Q: The target is an anti-sigma factor antagonist from Actinomycetota, or possibly one domain of it: MTRAGDLEVRVEPSAHGDATVVRVDGDLDMATSPELEEALEGADVRKRVVIDLSGCTFLDSSAVRALVATARAAESAGGEVVLVTRDPGILRVLEIASVEMMLPVHDSVELASVTPEP

The starting design is a 69-residue minibinder: SREAAHRLYFRFFADFMAAGDYPLARQLYEGFARDEGVDLTYEEMKRLAEESTLEQAIAFFKRRGYIPQ

Predicted complex (target, then binder):
Amino acid sequence: MTRAGDLEVRVEPSAHGDATVVRVDGDLDMATSPELEEALEGADVRKRVVIDLSGCTFLDSSAVRALVATARAAESAGGEVVLVTRDPGILRVLEIASVEMMLPVHDSVELASVTPEP
Amino acid sequence: SREAAHRLYFRFFADFMAAGDYPLARQLYEGFARDEGVDLTYEEMKRLAEESTLEQAIAFFKRRGYIPQ
Repeated sequence: MTRAGDLEVRVEPSAHGDATVVRVDGDLDMATSPELEEALEGADVRKRVVIDLSGCTFLDSSAVRALVATARAAESAGGEVVLVTRDPGILRVLEIASVEMMLPVHDSVELASVTPEP
Repeated sequence: SREAAHRLYFRFFADFMAAGDYPLARQLYEGFARDEGVDLTYEEMKRLAEESTLEQAIAFFKRRGYIPQ
């Protein structure tokens, strides 16, 4: 358990044109997950949205719900949502929640930004 | 560990139910029941979440043999 004091969520355009990168640094718990929710509500889901969780080692249930809601909105809008993480704990959460088909996972932002969805 | 997985499952299931996100709660239940061989129905799991703390639910799972003692 590590608290750096704050969660940081940044929304950046990708170097690859149409993709948007939502970068998360810090842990998502009850106090911090609303910041992620707000950032994802503002993301343009008509395009590819890369949610970079590389700086994150914990997801609470609110964060999972926000990710799923974003993926569903993207599906309806013709866009794509993909995740970036290598953390075993995060991967385990996604597996248990049975959301890995809705939320494809890549090892890096670079791969996530250019890899076609199946 | 299997106990850690069941703790995470129950916490998320209860949270999704409390938030009223029933489609996600059902999706979670269906995936976990398939993967872990839990033979509770969705309605039984819902009742467990309504009536039990996390520790009570884990004790129940241990008694049913879903996770080792």

Where do they meet?

A: The site includes helical target residues Ser61, Val64, Arg65, Val68, Val93, Ile96 and Ala97, with Asp60 and Ser98 in loops. The binder faces it with its first two helices and the loop between them, where its Asp21 forms a salt bridge with target Arg65. All structures here are modelled, so every effect on binding is a prediction. Each round is compared with the template, the best design so far.

Q: The first round mutates binder phenylalanine 12 to isoleucine and phenylalanine 16 to leucine. What happens?

A: Both rings are in the first helix, Phe12 against target Asp60, Ser61, Val64 and Val93, and Phe16 against Ser61 and Arg65. The pair is predicted to impair binding severely, and the binder has no reliable placement. Smaller aliphatic side chains probably cannot cover the same surface, though neither mutation can be blamed individually.

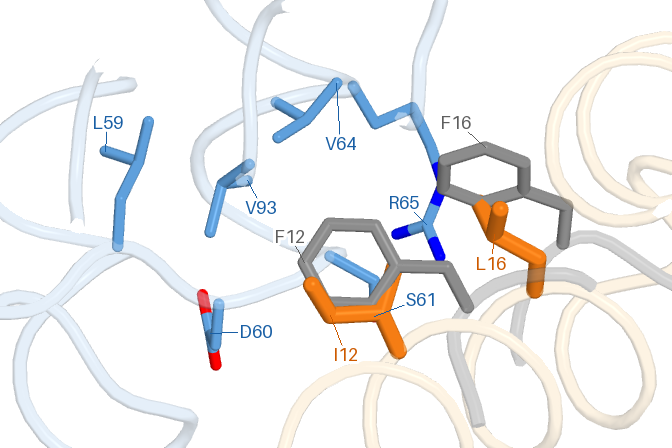
Phenylalanine 12 to isoleucine and phenylalanine 16 to leucine near target Ser61, Val64, Arg65 and Val93, with old side chains gray, new ones orange and target residues blue. Throughout, dashed lines are the polar contacts of just the one model drawn; the text counts only contacts that most of the models share.

Q: What about binder tyrosine 29 to leucine?

A: Tyr29, in the second helix, has no stable contact with the target. The variant ranks worse. Leucine makes none either, while binder Tyr9 gains contact with target Ile96, and Phe12 with Ala97. Those gains do not explain the decline; the tyrosine may support the binder's own fold.

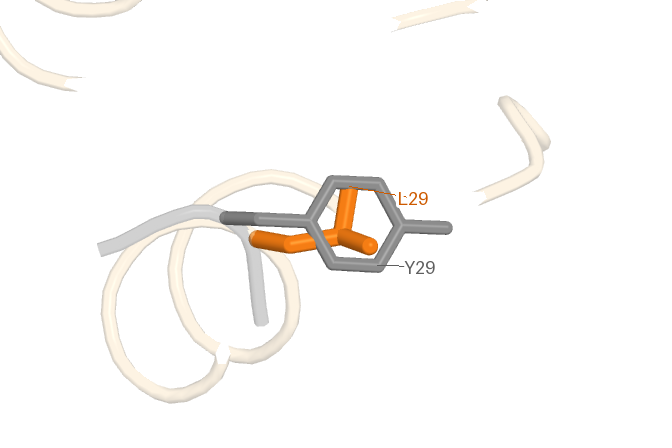
Tyrosine 29 to leucine, with no target residue close enough to draw.

Q: And tyrosine 9 to phenylalanine with phenylalanine 12 to tyrosine?

A: In the binder's first helix, Tyr9 only grazes target Ile96, while Phe12 lies against Asp60, Ser61, Val64 and Val93. The modelled interaction gets much weaker, with no dependable arrangement of the complex. In effect a hydroxyl moves from one ring to the other, and either its loss or its arrival could be responsible.

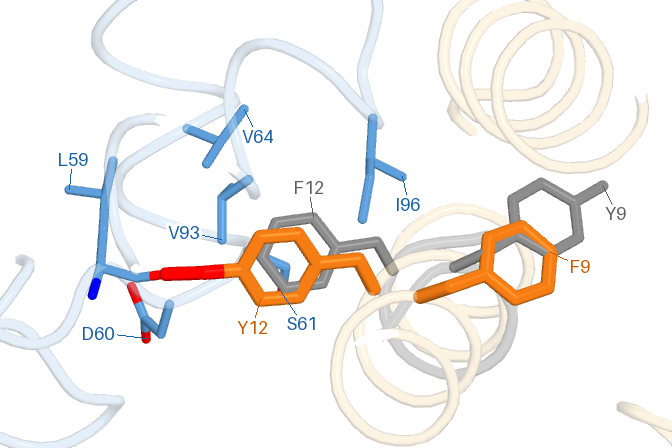
Tyrosine 9 to phenylalanine and phenylalanine 12 to tyrosine, near target Asp60, Ser61, Val64, Val93 and Ile96.

Q: How does leucine 8 to phenylalanine fare?

A: Binder Leu8, in the first helix, rests against target Val93 and Ile96. The mutation is predicted to destabilize the complex. Phenylalanine reaches the same two residues, and binder Tyr9 gains contact with Ile96. The contacts give no clear cause, but a rigid ring may fit this hydrophobic patch less well than leucine.

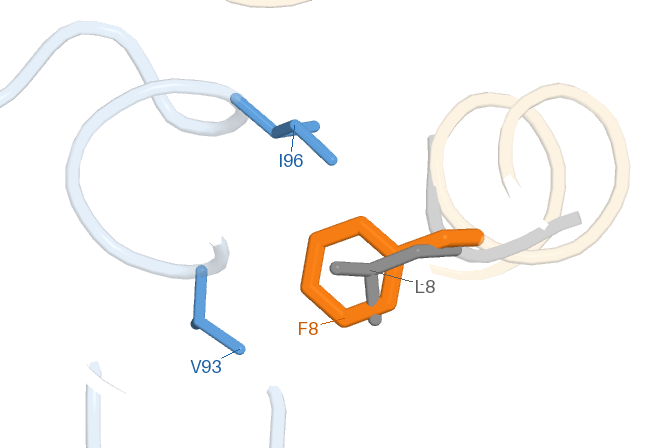
Leucine 8 to phenylalanine beside target Val93 and Ile96.

Q: What does phenylalanine 12 to tyrosine do alone?

A: Again, the original ring touches target Asp60, Ser61, Val64 and Val93. This variant is expected to be a weaker binder. Tyr12 hydrogen-bonds to the backbone of target Leu59 but loses Val64, while binder Tyr9 gains Ile96. The new bond may not repay the cost of burying a hydroxyl. The drop is smaller than with the double mutation, suggesting that changing Tyr9 adds harm there.

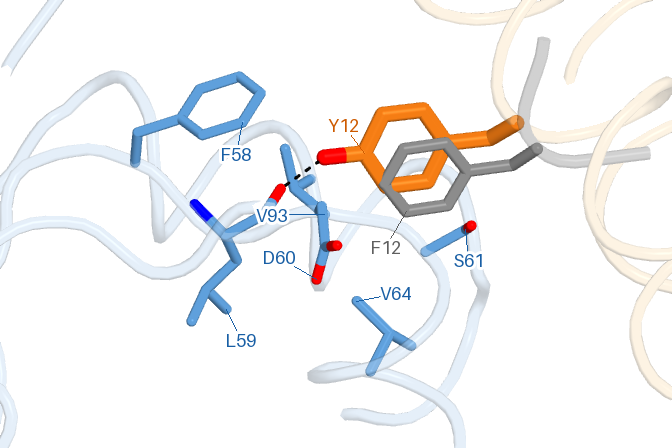
Phenylalanine 12 to tyrosine among target Leu59, Asp60, Ser61, Val64 and Val93.

Q: What comes of glutamine 27 to valine?

A: Gln27, in the binder's second helix, hydrogen-bonds to the backbone of target Ser98. The design ranks far worse, and its position on the target becomes uncertain. Valine's side chain cannot make that bond and suits a helix less well, both plausible reasons.

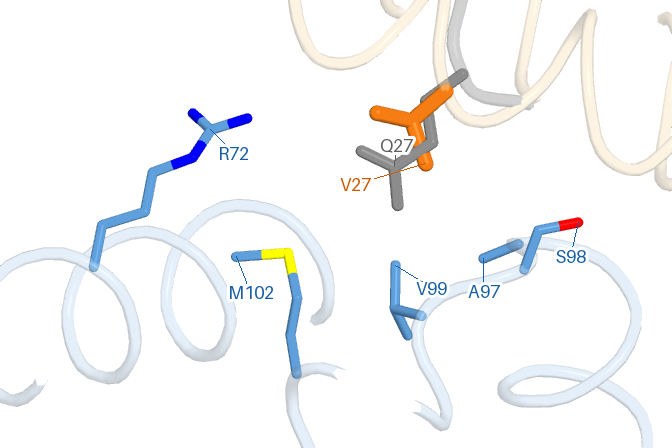
Glutamine 27 to valine near target Ala97, Ser98 and Val99.

Q: Suppose phenylalanine 12 goes to leucine and valine 38 to leucine?

A: Binder Phe12 covers target Asp60, Ser61, Val64 and Val93, whereas Val38 is in a loop with no regular target contact. Together the mutations are predicted to destabilize the complex greatly, leaving no trustworthy binding mode. Losing the ring is the likelier cause, but the loop mutation is not tested separately.

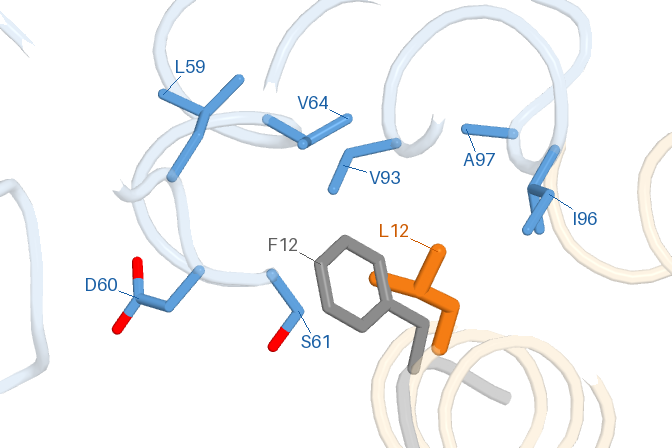
Phenylalanine 12 to leucine near target Asp60, Ser61, Val64 and Val93.

Q: What about aspartate 35 to asparagine?

A: Asp35 sits in the binder's second helix without a lasting target contact. The mutation is predicted to improve binding, and this design becomes the template. Asn35 makes no such contact either, but binder Tyr9 now meets target Ile96 and Gln27 leans against Ser98, while Leu8 loses Val93. Removing a negative charge may help indirectly, perhaps by easing repulsion from the acidic target.

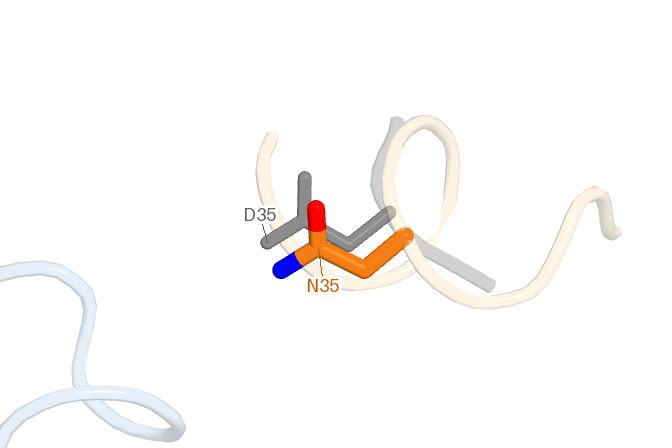
Aspartate 35 to asparagine, with no target residue close enough to draw.

Q: And leucine 24 to tryptophan with leucine 28 to arginine?

A: From the binder's second helix, Leu24 touches target Arg65 and Val68, and Leu28 touches Ala97. The result is expected to be a much weaker binder, with no settled placement. Tryptophan may be too bulky, and arginine brings charge to a nonpolar surface; either could do the damage.

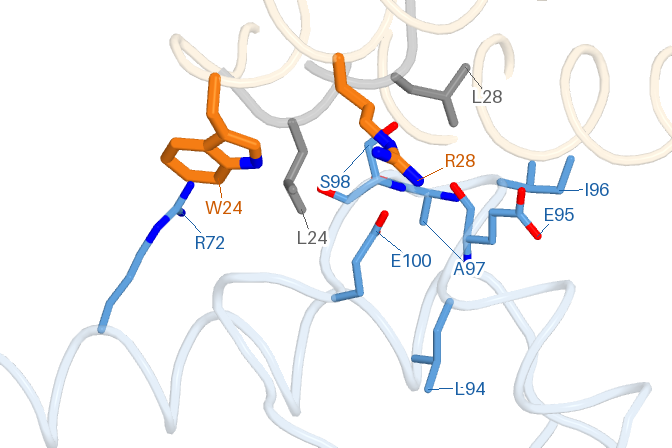
Leucine 24 to tryptophan and leucine 28 to arginine, laid onto the template's pose near target Arg72, Ile96, Ala97 and Ser98.

Q: How does glutamate 36 to aspartate compare?

A: Binder Glu36, late in the second helix, has no consistent target partner. The modelled interaction is essentially unchanged, so the template stays. Aspartate keeps the charge and also finds no partner. Binder Leu8 regains target Val93, while the contacts Tyr9 and Gln27 had gained disappear, suggesting that these small shifts matter little.

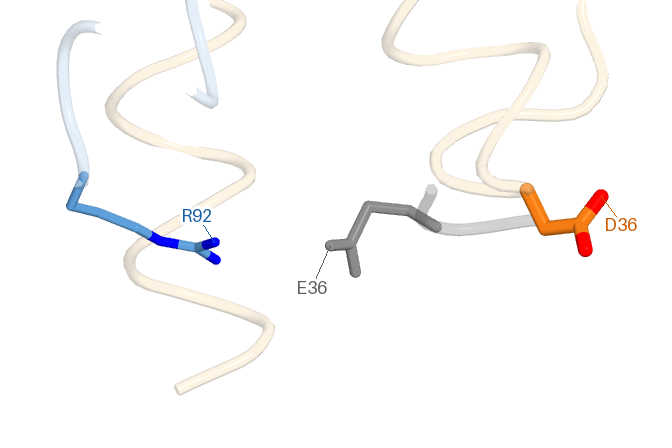
Glutamate 36 to aspartate, with target Arg92 nearby.

Q: What happens with phenylalanine 16 to alanine?

A: Binder Phe16 lies against target Ser61 and Arg65. This single mutation is predicted to impair binding drastically, and no convincing complex emerges. A methyl group probably leaves a gap where the ring covers the target helix, including the long hydrocarbon part of Arg65.

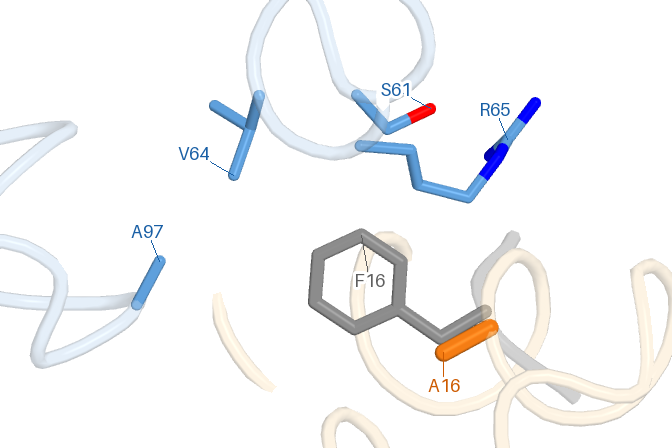
Phenylalanine 16 to alanine near target Ser61, Val64, Arg65 and Ala97.

Q: And glutamine 27 to asparagine with glutamate 36 to aspartate?

A: Binder Gln27 touches target Ser98 and hydrogen-bonds to its backbone; Glu36 has no regular contact. The variant ranks about level with the template and is not carried forward. Asn27 still touches Ser98 and bonds to the backbones of both Ala97 and Ser98, while Asp36 remains unengaged. The shorter amide appears to do the same job, with no evident reward for the extra bond.

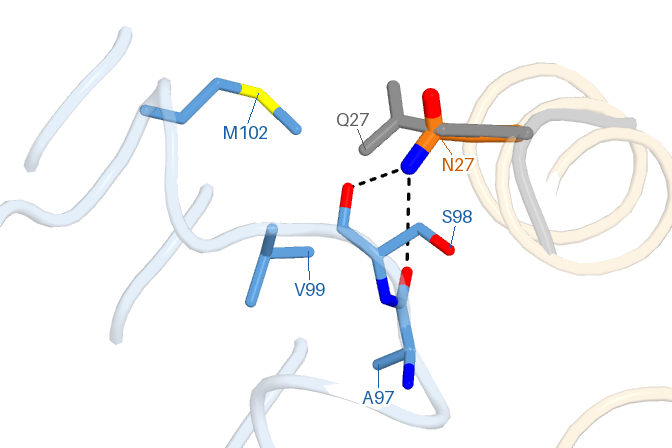
Glutamine 27 to asparagine beside target Ala97 and Ser98.

Q: What if glutamine 27 to asparagine comes with phenylalanine 32 to methionine?

A: Binder Gln27 has that same hold on target Ser98, and Phe32, also in the second helix, has no stable target contact. The modelled interaction gets stronger, and both mutations enter the template. Asn27 bonds to the backbones of target Ala97 and Ser98, though it no longer nestles against Ser98. Met32 stays off the interface, but binder Leu28 regains target Ile96. Flexible methionine may let the helix settle better, although without a test of it alone the credit belongs to the pair.

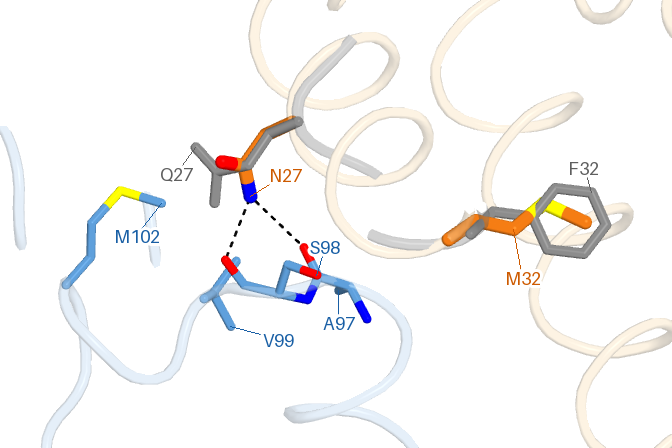
Glutamine 27 to asparagine and phenylalanine 32 to methionine, with target Ala97, Ser98, Val99 and Met102.

Q: What about alanine 33 to histidine with lysine 46 to arginine?

A: Neither Ala33, in the binder's second helix, nor Lys46, in its third, reliably touches the target. The design ranks much worse. The new residues make no steady contact either; binder Asn27 gains contact with target Ser98, and Asp21 loses its close packing with Arg65. These shifts hardly explain so large a drop, which may reflect a disturbed binder fold.

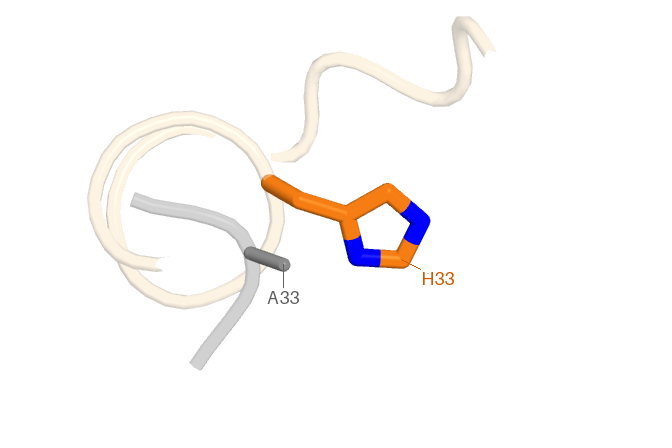
Alanine 33 to histidine, with no target residue close enough to draw.

Q: And alanine 19 to glycine with leucine 28 to glutamine?

A: Binder Ala19, near the end of the first helix, touches target Arg65, and Leu28 rests on Ile96 and Ala97. A large destabilization of the complex is predicted, and the binder's placement is unresolved. Glycine could loosen the helix, while glutamine puts a polar group on a hydrophobic patch. Their effects cannot be separated.

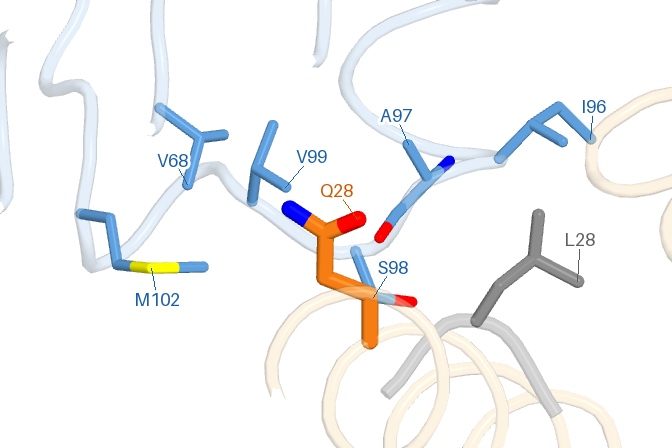
Leucine 28 to glutamine, laid onto the template's pose near target Val68, Ile96 and Ala97.

Q: How does tyrosine 29 to leucine fare on the current template?

A: Binder Tyr29 still has no persistent target contact. This variant is expected to be a far weaker binder. Leu29 makes none either, and although binder Phe12 gains target Ile96, packing is lost between Phe16 and target Val64, Asp21 and target Arg65, and Leu28 and target Ile96. Declines on both templates suggest that the tyrosine helps position the binding helices.

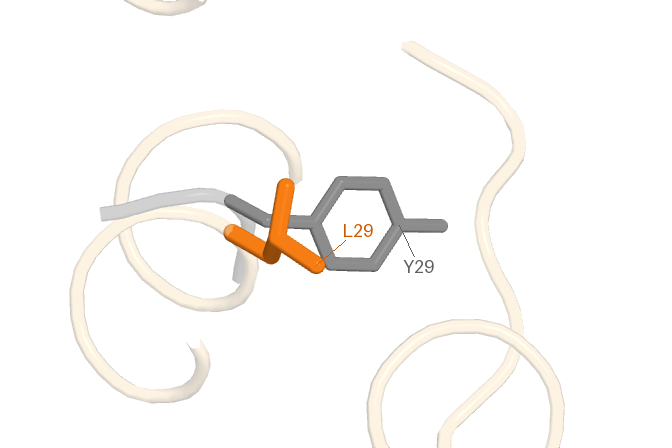
Tyrosine 29 to leucine, with no target residue near enough to show.

Q: What of phenylalanine 12 to arginine with aspartate 15 to glutamine?

A: Binder Phe12 now touches target Asp60, Ser61 and Val93, and Asp15, a helical turn away, touches and hydrogen-bonds to Ser61. The modelled interaction weakens sharply, with no credible docked arrangement. Even with target Asp60 nearby, arginine probably suits this partly hydrophobic spot poorly, and the longer glutamine may miss Ser61. Neither mutation is isolated.

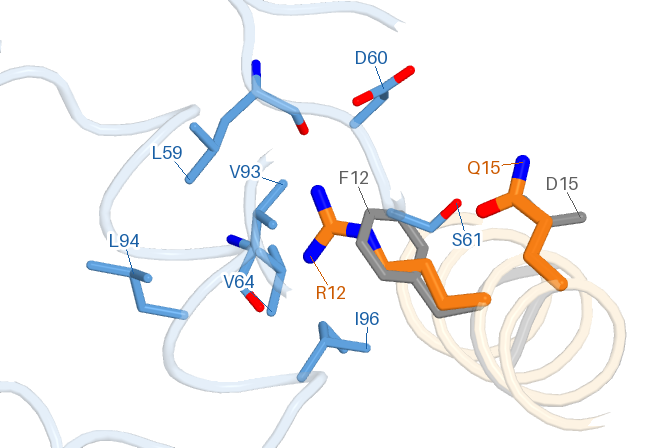
Phenylalanine 12 to arginine and aspartate 15 to glutamine, laid onto the template's pose near target Asp60, Ser61, Val64 and Val93.

Q: And leucine 24 to arginine with leucine 28 to phenylalanine?

A: Binder Leu24 lies against target Arg65 and Val68, and Leu28 against Ile96 and Ala97. The pair is predicted to impair binding greatly, leaving the pose in doubt. The new arginine may be repelled by target Arg65 and Arg72, and the ring may crowd the space leucine fills.

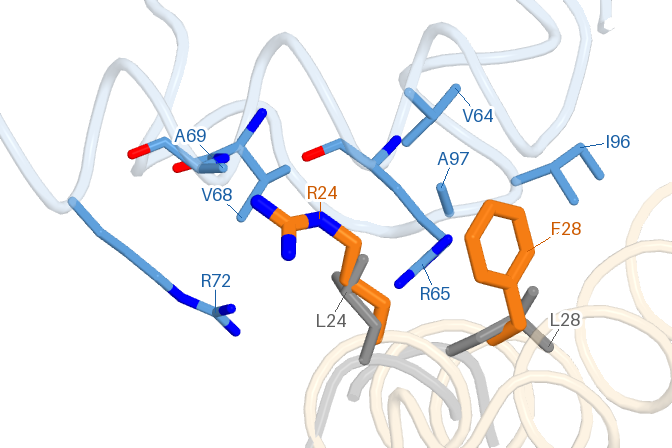
Leucine 24 to arginine and leucine 28 to phenylalanine, laid onto the template's pose near target Arg65, Val68, Arg72, Ile96 and Ala97.

Q: Which design is best overall?

A: The template carrying glutamine 27 to asparagine, phenylalanine 32 to methionine and aspartate 35 to asparagine. It ranks far better than the start, and its interface is predicted with confidence.

Its sequence is: SREAAHRLYFRFFADFMAAGDYPLARNLYEGMARNEGVDLTYEEMKRLAEESTLEQAIAFFKRRGYIPQ

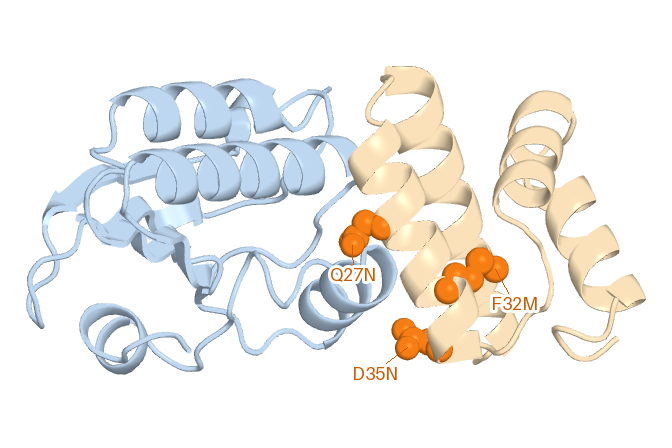
The whole final complex, with the target pale blue, the binder pale orange and side chains that differ from the start as orange spheres.

Q: So what does this target want from a binder?

A: The predictions favor a hydrophobic center built on binder Phe12, against target Asp60, Ser61 and Val93, and Phe16, against Ser61, Val64 and Arg65. Around them, binder Leu8 meets target Arg92 and Ile96, Tyr9 meets Ile96, Ala19 meets Arg65, Leu24 meets Arg65 and Val68, and Leu28 meets Ile96 and Ala97.

At the rim, the favored design has an amide at binder position 27 bonding to the target backbone at Ala97 and Ser98. Binder Asp15 bonds to target Ser61, Asp21 pairs with Arg65, and the backbone of Ser1 bonds to Arg92, though none of these three is tested alone. Away from the interface, the predictions favor keeping binder Tyr29 and Asn35, and pairing Met32 with Asn27.

They argue against shrinking Phe16, adding a hydroxyl to Phe12, putting a ring at position 8 or using valine at 27. With less certainty, since the evidence comes from paired mutations, they also discourage nonaromatic residues at binder position 12 and bulky, polar or charged replacements for Leu24 and Leu28.